# Fitting a nanobody to an FeS cluster biogenesis protein

How can a binder cover oily side chains while accommodating the acidic ones beside them? This site on an FeS cluster biogenesis domain-containing protein from Magnetospirillum mixes both, across a helix, several strands and their connecting loops.

Target sequence: MLTITDKAVSVLSSLCAEQAASLRISVNAGSCSGIQYDMSLEDEPADNDEVLTFGALKVLVDPPSTMWLTGVKVDYVDEGEGAGFKFENPAQAKKCACTGKCG

Starting nanobody: QVQLQESGGGLVQAGGSLRLSCTASGRTLIFSRNGWFRQAPGKEREFVATVSPLGSTTDYADSVKGRFTISRDNAKNTVYLQMNSLKPEDTAVYYCAAAILAPGRPPDDYDYWGQGTQVTVSS

Folding the sequences together gives this model.
């Protein structure tokens, strides 16, 4: 199950409310075993979307992305060069699979 | 897919000002950490400035501190770089960049890049 921290929920709720839209979180496969998270705005859920609720925040997840978001934690950090949203996935901590040499 | 487009580049005399803009098509930038980078001929691309999604946190390369200001207007899906007191050393192609951080990647990694806009500062 996707987890979103209270700080991230607050920021996302504010941004989405200003746009009068719901948040979509999706996962795209990278060029190798890496994954790329994406956040976008949607007016309405698609018929087969999973709808997750975090307080006032409604998050839409398309079915292909659902398994890739399990165990993912979304946080918001607001400091220096690392400011912004942070996606953490313990299952993806190892990032060397792209080379094919990762043991 | 996000496509970033820079604009506002051009020729300016030393001491002058320019404002660069970066817009996205296809997807919103409001969730992204955004940055500006530049590359002078024969040199590696270097960091210029970054701004958080809320716009409240910024950082700058030492070479541009006090002269350049990064900002964003989320209603217009646009990021700006105001460049004041320009020097010939600022001559470069300027690139807009956007990131949503992936697990285990360095904070300075950016996922999306623009094509670049030329800034030329004459002496």
């Amino acid at each position: 199950m996707l987890t979103i921290t209270d700080k991230a929920v607050s920021v996302l709720s504010s941004l989405c409310a200003e746009q009068a839209a719901s948040l979509r979180i999706s996962v795209n496969a990278g060029s190798c075993s890496g994954i790329q998270y994406d956040m976008s705005l949607e007016d309405e859920p698609a018929d087969n979307d999973e709808v997750l609720t975090f307080g006032a925040l409604k998050v839409l997840v398309d079915p292909p992305s659902t398994m890739w978001l399990t165990g993912v934690k979304v946080d918001y950090v607001d400091e220096g060069e690392g400011a912004g949203f942070k996606f953490e996935n313990p299952a993806q901590a190892k990032k060397c699979a792209c080379t094919g040499k990762c043991g | 897919q996000v496509q970033l487009q820079e604009s506002g580049g051009g020729l300016v005399q030393a001491g002058g000002s320019l404002r660069l803009s970066c817009t996205a098509s296809g997807r919103t930038l409001i969730f992204s950490r955004n940055g500006w980078f530049r590359q002078a001929p024969g040199k590696e691309r270097e960091f210029v400035a970054t701004v958080s999604p809320l716009g409240s946190t910024t950082d700058y390369a030492d070479s541009v501190k006090g002269r350049f200001t990064i900002s964003r207007d989320n209603a217009k899906n646009t990021v700006y770089l105001q460049m004041n007191s320009l020097k010939p050393e600022d001559t470069a192609v300027y690139y807009c960049a956007a990131a949503i951080l992936a697990p285990g990647r360095p904070p300075d990694d950016y996922d999306y890049w623009g094509q670049g806009t030329q800034v030329t500062v004459s002496s």

Every structure and binding outcome here is computed, not measured. Each design modifies the template, the best nanobody so far. Residues belong to the nanobody unless marked as the target's, and numbering is sequential rather than by antibody convention.

## Phenylalanine in place of Ile30, leucine in place of Arg33, tryptophan in place of Thr57, tyrosine in place of Pro103

Given these substitutions, the nanobody is predicted to bind worse. In the template, Arg33 hydrogen-bonds to the backbone of target Glu81, and Thr57 to target Asp78. Oily replacements may forfeit those bonds, but no reliable complex emerges.

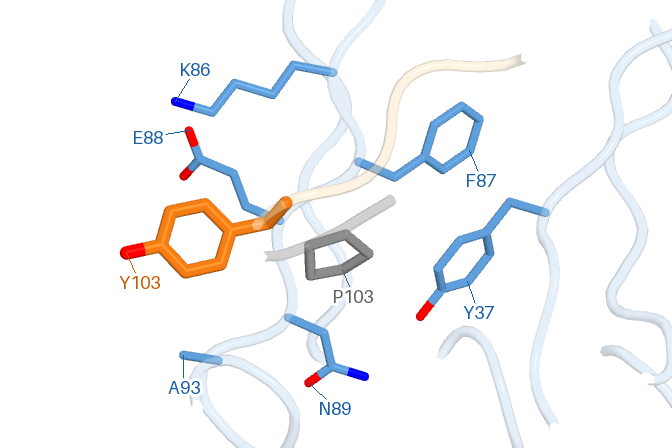
Tyrosine (new, orange) in place of Pro103 (old, gray), with target Tyr37, Lys86 and Phe87 (blue). These views use one predicted model apiece and draw its polar contacts as dashes; only those that persist from model to model count as bonds in the text.

## Valine in place of Thr28, phenylalanine in place of Leu54, threonine in place of Ser56, histidine in place of Asp111

The predicted interaction suffers. Leu54 rests against the target helix at Val11 and Leu15, where a rigid ring may fit poorly. The variant's placement is too uncertain to check this.

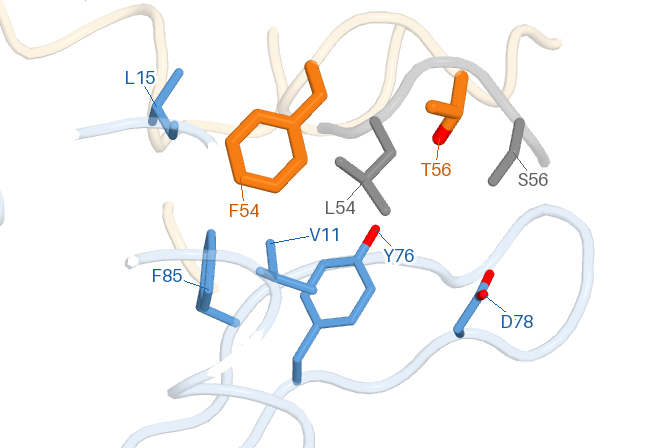
Phenylalanine in place of Leu54 and threonine in place of Ser56, with target Val11, Leu15 and Tyr76.

## Leucine in place of Phe31, serine in place of Ala102, alanine in place of Pro103

This variant is predicted to preserve affinity. In CDR1, leucine loses the ring's reach to target Leu12, Leu15, Cys16 and Phe85. In CDR3, Ser102 and Ala103 gain backbone hydrogen bonds with target Phe85, perhaps compensating. The template stays.

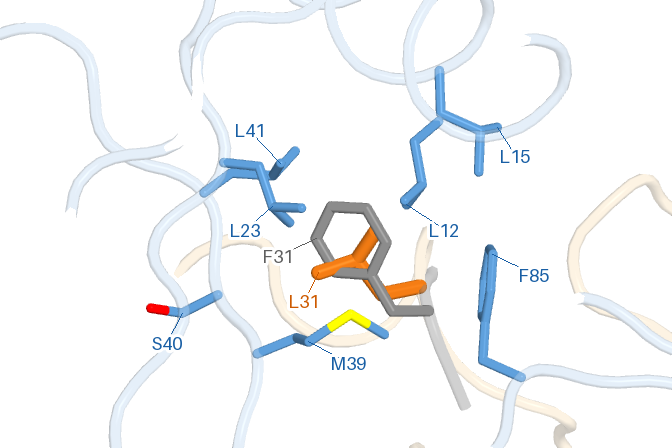
Leucine in place of Phe31, with target Leu12, Leu15, Leu23 and Phe85.

## Proline in place of Ala102

Modelled with the target, this variant seems no different as a binder. Alanine has no stable contact and proline only grazes target Phe87. It is not kept.

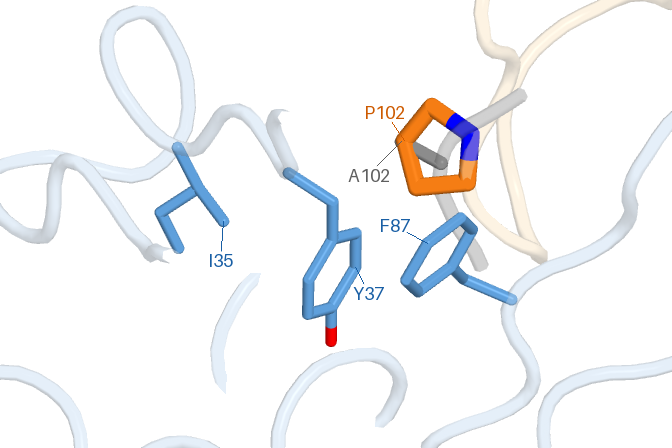
Proline in place of Ala102, with target Ile35, Tyr37 and Phe87.

## Threonine in place of Leu101

With this substitution, the nanobody is expected to bind much as before. Leucine skims target Tyr37, Phe85 and Phe87, and threonine only Phe85, so little packing seems at stake. The template stays.

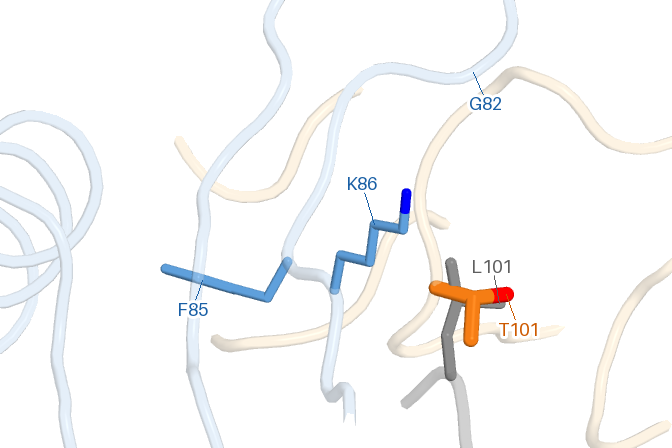
Threonine in place of Leu101, with target Gly82, Phe85 and Lys86.

## Alanine in place of Pro53, phenylalanine in place of Ala102, alanine in place of Tyr112

The computed interaction suffers greatly, leaving no dependable structure. Pro53 in CDR2 nestles against target Tyr76, Gly84 and Phe85. Losing its ring may cost both packing and rigidity, though the other substitutions could contribute.

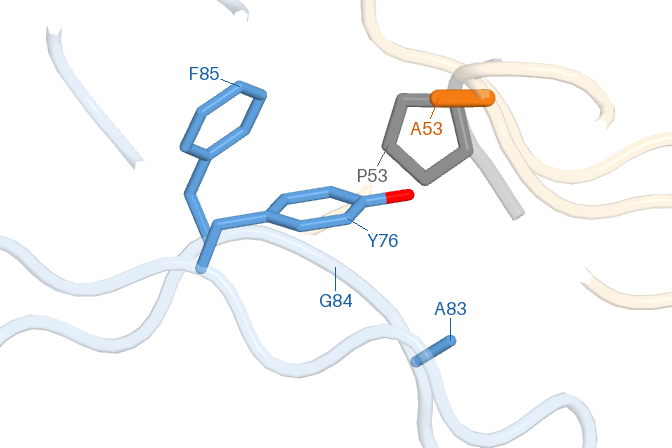
Alanine in place of Pro53, with target Tyr76, Gly84 and Phe85.

## Proline in place of Leu54, arginine in place of Thr57, leucine in place of Ile100, alanine in place of Pro103

This variant is predicted to enhance affinity and becomes the template. Arg57 replaces a hydrogen bond to target Asp78 with a salt bridge, suiting that acidic loop. Ala103 settles against target Val77 and Lys86 and bonds to the backbone of target Phe85, plausibly because alanine has the amide hydrogen that proline lacks. Pro54 retains the helix contacts, while Leu100 has no steady partner.

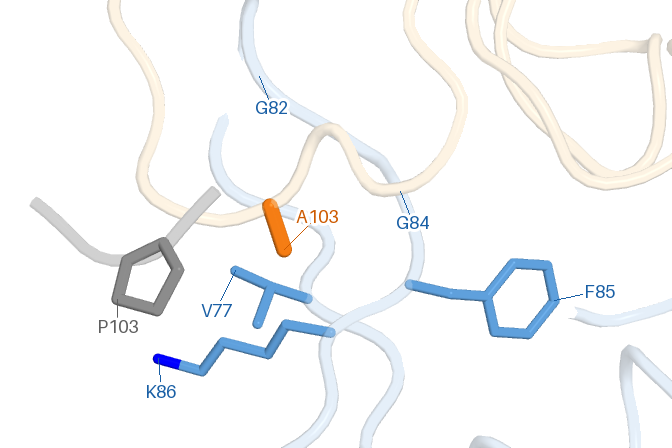
Alanine in place of Pro103, the old binder overlaid on the new pose, with target Val77, Phe85 and Lys86.

## Leucine in place of Ile30, arginine in place of both Ser52 and Pro53

In the model, this variant seems a far weaker binder. Ser52 and the Pro53 backbone hydrogen-bond to target Ala83 and Tyr76, respectively. Long, charged arginines may overcrowd this close approach, although no trustworthy arrangement is found.

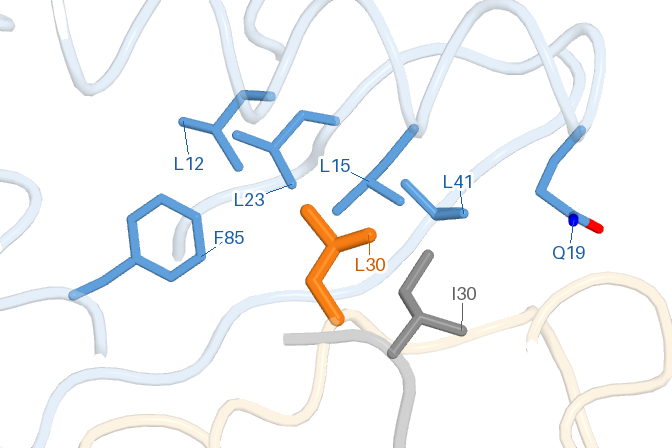
Leucine in place of Ile30, with target Leu15, Gln19 and Leu41.

## Leucine in place of both Phe31 and Pro54, valine in place of Leu101

Given these substitutions, the nanobody is expected to bind worse. Phe31 and Leu101 both touch target Phe85, so shrinking them may loosen the hydrophobic fit. The new geometry remains unresolved.

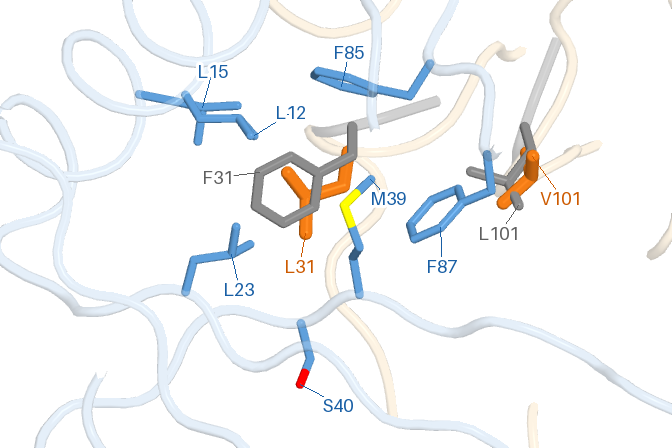
Leucine in place of Phe31 and valine in place of Leu101, with target Leu23, Phe85 and Phe87.

## Tryptophan in place of Phe31, glycine in place of Pro54, glutamate in place of Arg57

The modelled interaction suffers. Tryptophan keeps phenylalanine's partners and bonds to the backbone of target Met39. However, glycine nearly lets go of the target helix, and glutamate puts a negative charge beside target Asp78. Those changes probably outweigh any gain.

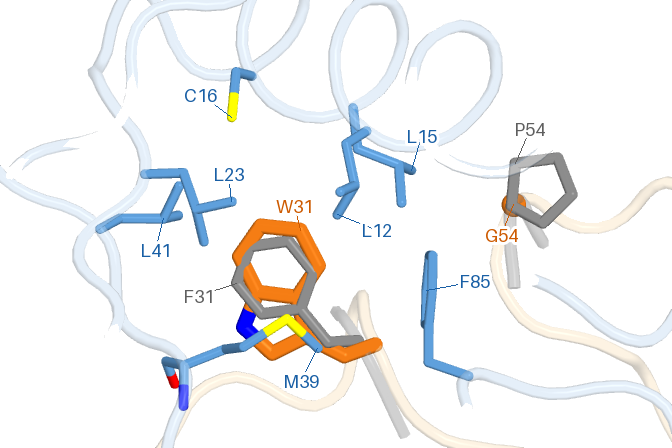
Tryptophan in place of Phe31 and glycine in place of Pro54, with target Leu15, Met39 and Phe85.

## Isoleucine in place of both Phe31 and Ala103, serine in place of Arg33

This variant is predicted to lower affinity. The nanobody shifts: Ile31 keeps only target Met39 and Ser40, and Ile103 loses the backbone bond to target Phe85. A new bond from Ser33 to the backbone of target Ala83 apparently cannot compensate.

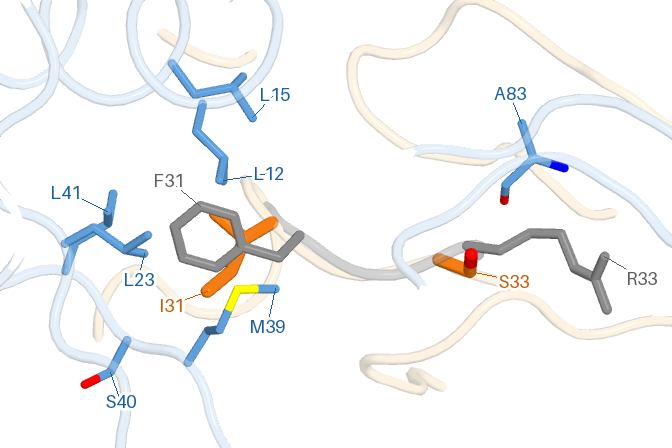
Isoleucine in place of Phe31 and serine in place of Arg33, with target Met39, Ser40 and Ala83.

## Phenylalanine in place of Thr28, alanine in place of Arg33, serine in place of Ala103

Modelled in complex, this variant seems to bind about equally well. Ser103 loses the bond to target Phe85, but the nanobody repositions, with Phe28 against target Ser40 and Arg27 reaching target Leu41 and Asp43. Gains may balance losses, and the template stays.

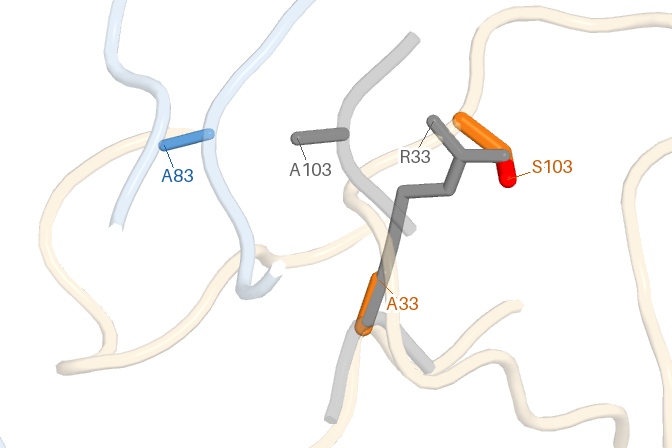
Serine in place of Ala103 and alanine in place of Arg33, the old binder overlaid on the new pose, with target Ala83.

## Valine in place of Ile30, threonine in place of Arg33, asparagine in place of Ser52

With these substitutions, the nanobody is predicted to bind better, and all carry forward. As it shifts, Val30 trades target Leu41 for Gln19. Thr33 bonds to the backbone of target Ala83, which arginine only brushed, while position 52 switches from that backbone to target Tyr76. These short polar side chains may work as a pair.

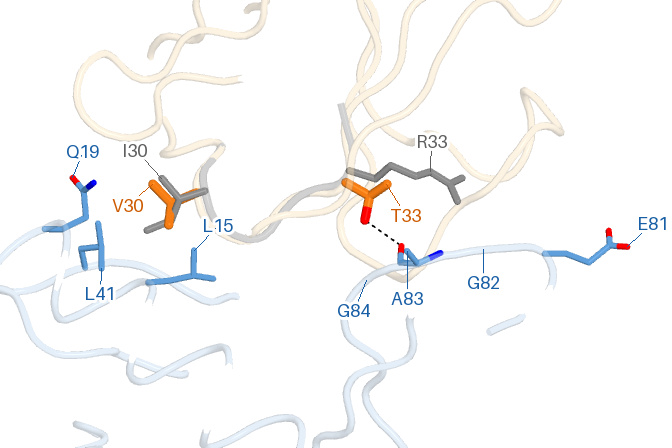
Valine in place of Ile30 and threonine in place of Arg33, with target Leu15, Gln19 and Ala83.

## Tyrosine in place of Ser32, proline in place of Ala102, alanine in place of Pro107

The predicted interaction benefits, giving a new template. Unlike serine, Tyr32 reaches target Asp38 with a hydrogen bond. Pro102 lies against target Val77 and Gly84 through Lys86, while Leu100 takes over the backbone bond to target Phe85. Ala107 has no lasting contact. Proline alone was neutral earlier, so any contribution probably depends on its changed surroundings.

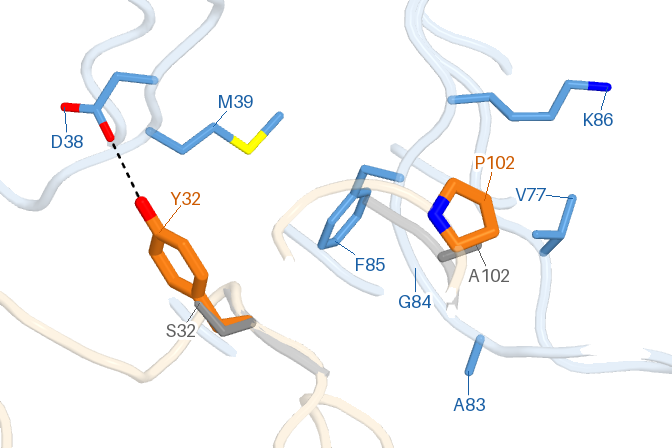
Proline in place of Ala102 and tyrosine in place of Ser32, with target Asp38, Val77 and Phe85.

## Serine in place of Thr28, aspartate in place of Ser56, glycine in place of Leu101

This variant is computed to lower affinity. Ser28 loosens its hold on target Leu41, and Gly101 gives up target Phe87. Asp56 finds no partner, so lost hydrophobic contact is the likelier cause.

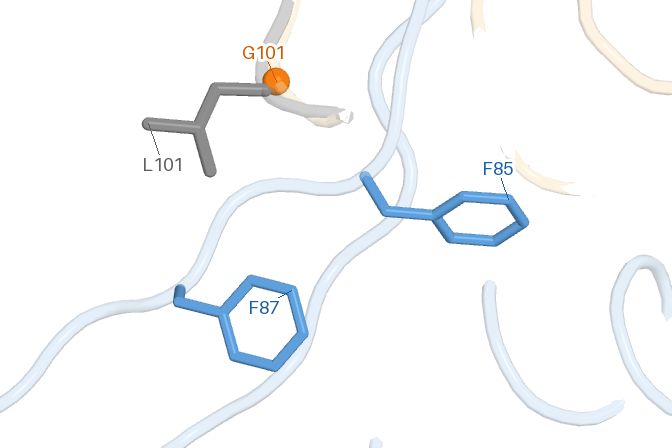
Glycine in place of Leu101, with target Phe85 and Phe87.

## Methionine in place of Arg27, lysine in place of Thr28, serine in place of Pro53, tyrosine in place of Leu100

As modelled, this variant seems much weaker and cannot be placed reliably. Methionine cannot reproduce Arg27's salt bridge to target Asp38, serine lacks proline's ring, and tyrosine may crowd target Met39 and Phe87. Any of these could contribute.

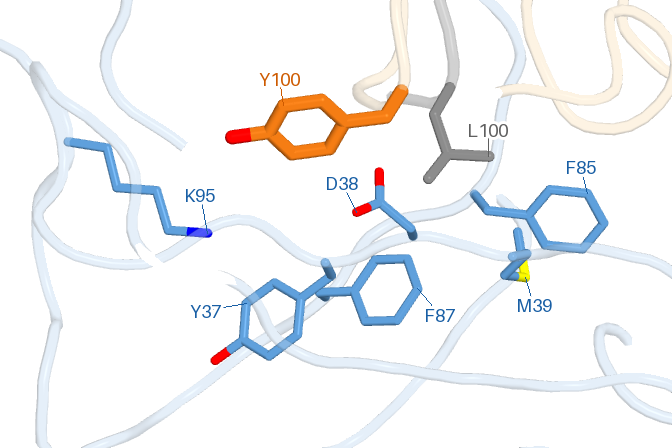
Tyrosine in place of Leu100, with target Asp38, Met39 and Phe87.

## Phenylalanine in place of Tyr32, serine in place of Pro53, proline in place of Gly104

Given these substitutions, the nanobody is expected to bind far worse. Phe32 lacks the hydroxyl that bonds to target Asp38, and Ser53 merely brushes target Tyr76 and Phe85. Pro104's closer contact with target Glu81 and Gly82 seems poor compensation.

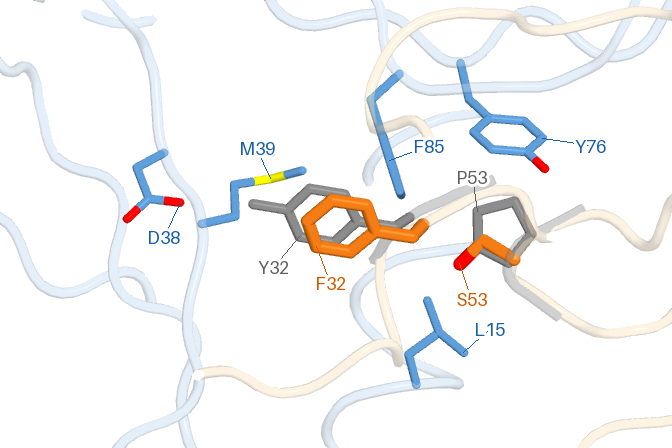
Serine in place of Pro53 and phenylalanine in place of Tyr32, with target Asp38, Tyr76 and Phe85.

## Valine in place of Pro53, asparagine in place of Arg57, isoleucine in place of Leu100, glutamine in place of Gly104

The computed interaction suffers badly. Asn57 scarcely reaches target Asp78, Ile100 loses target Asp38 and Met39, and Asn52 no longer bonds to target Tyr76. Gln104 meets target Gly82. Valine retains proline's partners, so lost packing at position 53 does not explain this decline.

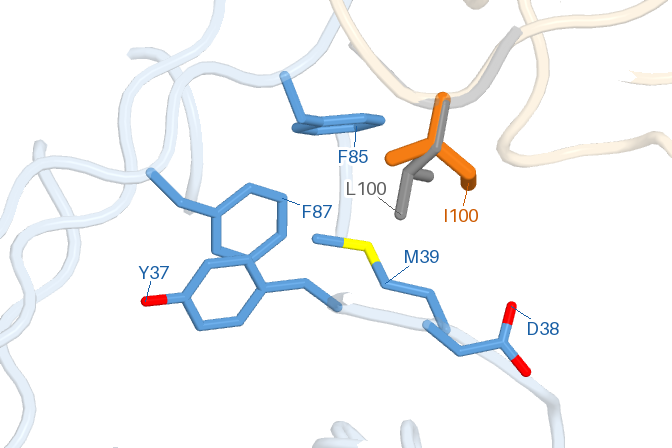
Isoleucine in place of Leu100, with target Asp38, Met39 and Phe87.

## Phenylalanine in place of Leu29

This variant is predicted to enhance affinity and is kept. Neither side chain steadily touches the target, so direct contact cannot explain the gain. Phenylalanine may reshape CDR1: Arg27 moves its salt bridge from target Asp38 to Asp43 and pairs with the backbone of target Leu41. That switch also appears in earlier designs that do not improve, so it is at most a partial explanation.

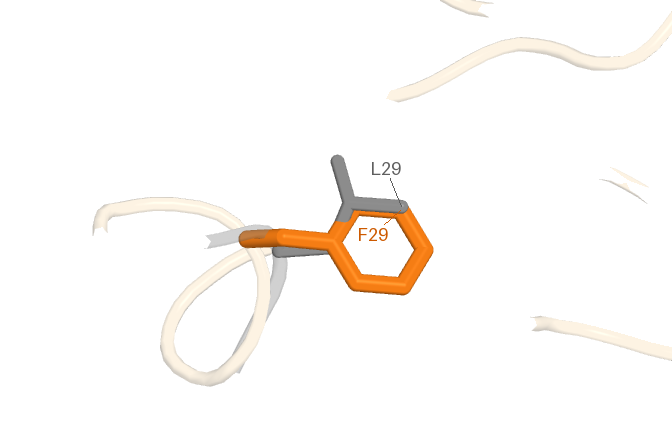
Phenylalanine in place of Leu29, with no target residue near enough to draw.

## What the target wants

The design carrying Phe29 is the best overall, predicted to bind far better than the start and with a confidently modelled interface.

Final nanobody: QVQLQESGGGLVQAGGSLRLSCTASGRTFVFYTNGWFRQAPGKEREFVATVNPPGSRTDYADSVKGRFTISRDNAKNTVYLQMNSLKPEDTAVYYCAAALLPAGRPADDYDYWGQGTQVTVSS

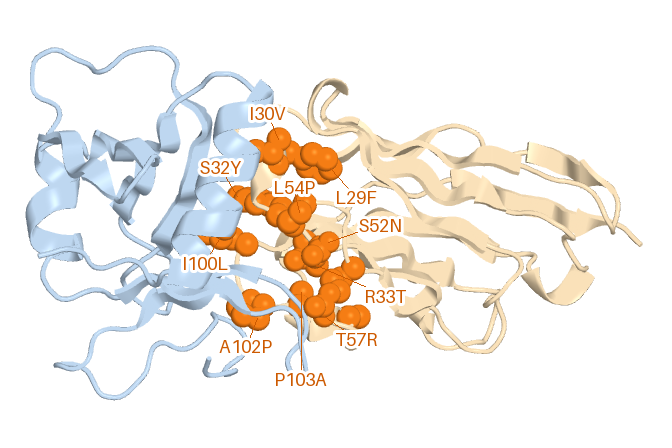
The final complex, with the target pale blue, the nanobody pale orange and side chains changed from the start as orange spheres.

The predictions favor a hydrophobic centre: Phe31 among the target's leucines and Met39, Pro53 against target Tyr76, and Pro54 on the helix. In CDR3, Leu100 and Leu101 cover target Phe87, while Pro102 lies along the same strand.

Around this centre, they favor hydrogen bonds from Tyr32, Thr33, Asn52 and Ala103 to target Asp38, Tyr76 and the Ala83 backbone, with arginines at 27 and 57 beside target aspartates. Among the gains, only the apparently indirect one from Phe29 is isolated by a single substitution.

They argue against replacing Pro53: every such design is predicted to be far worse, though each carries other substitutions too. Glycine at 54 or 101 and an acid at 57 also look risky, as does shrinking Phe31 without compensating contacts elsewhere.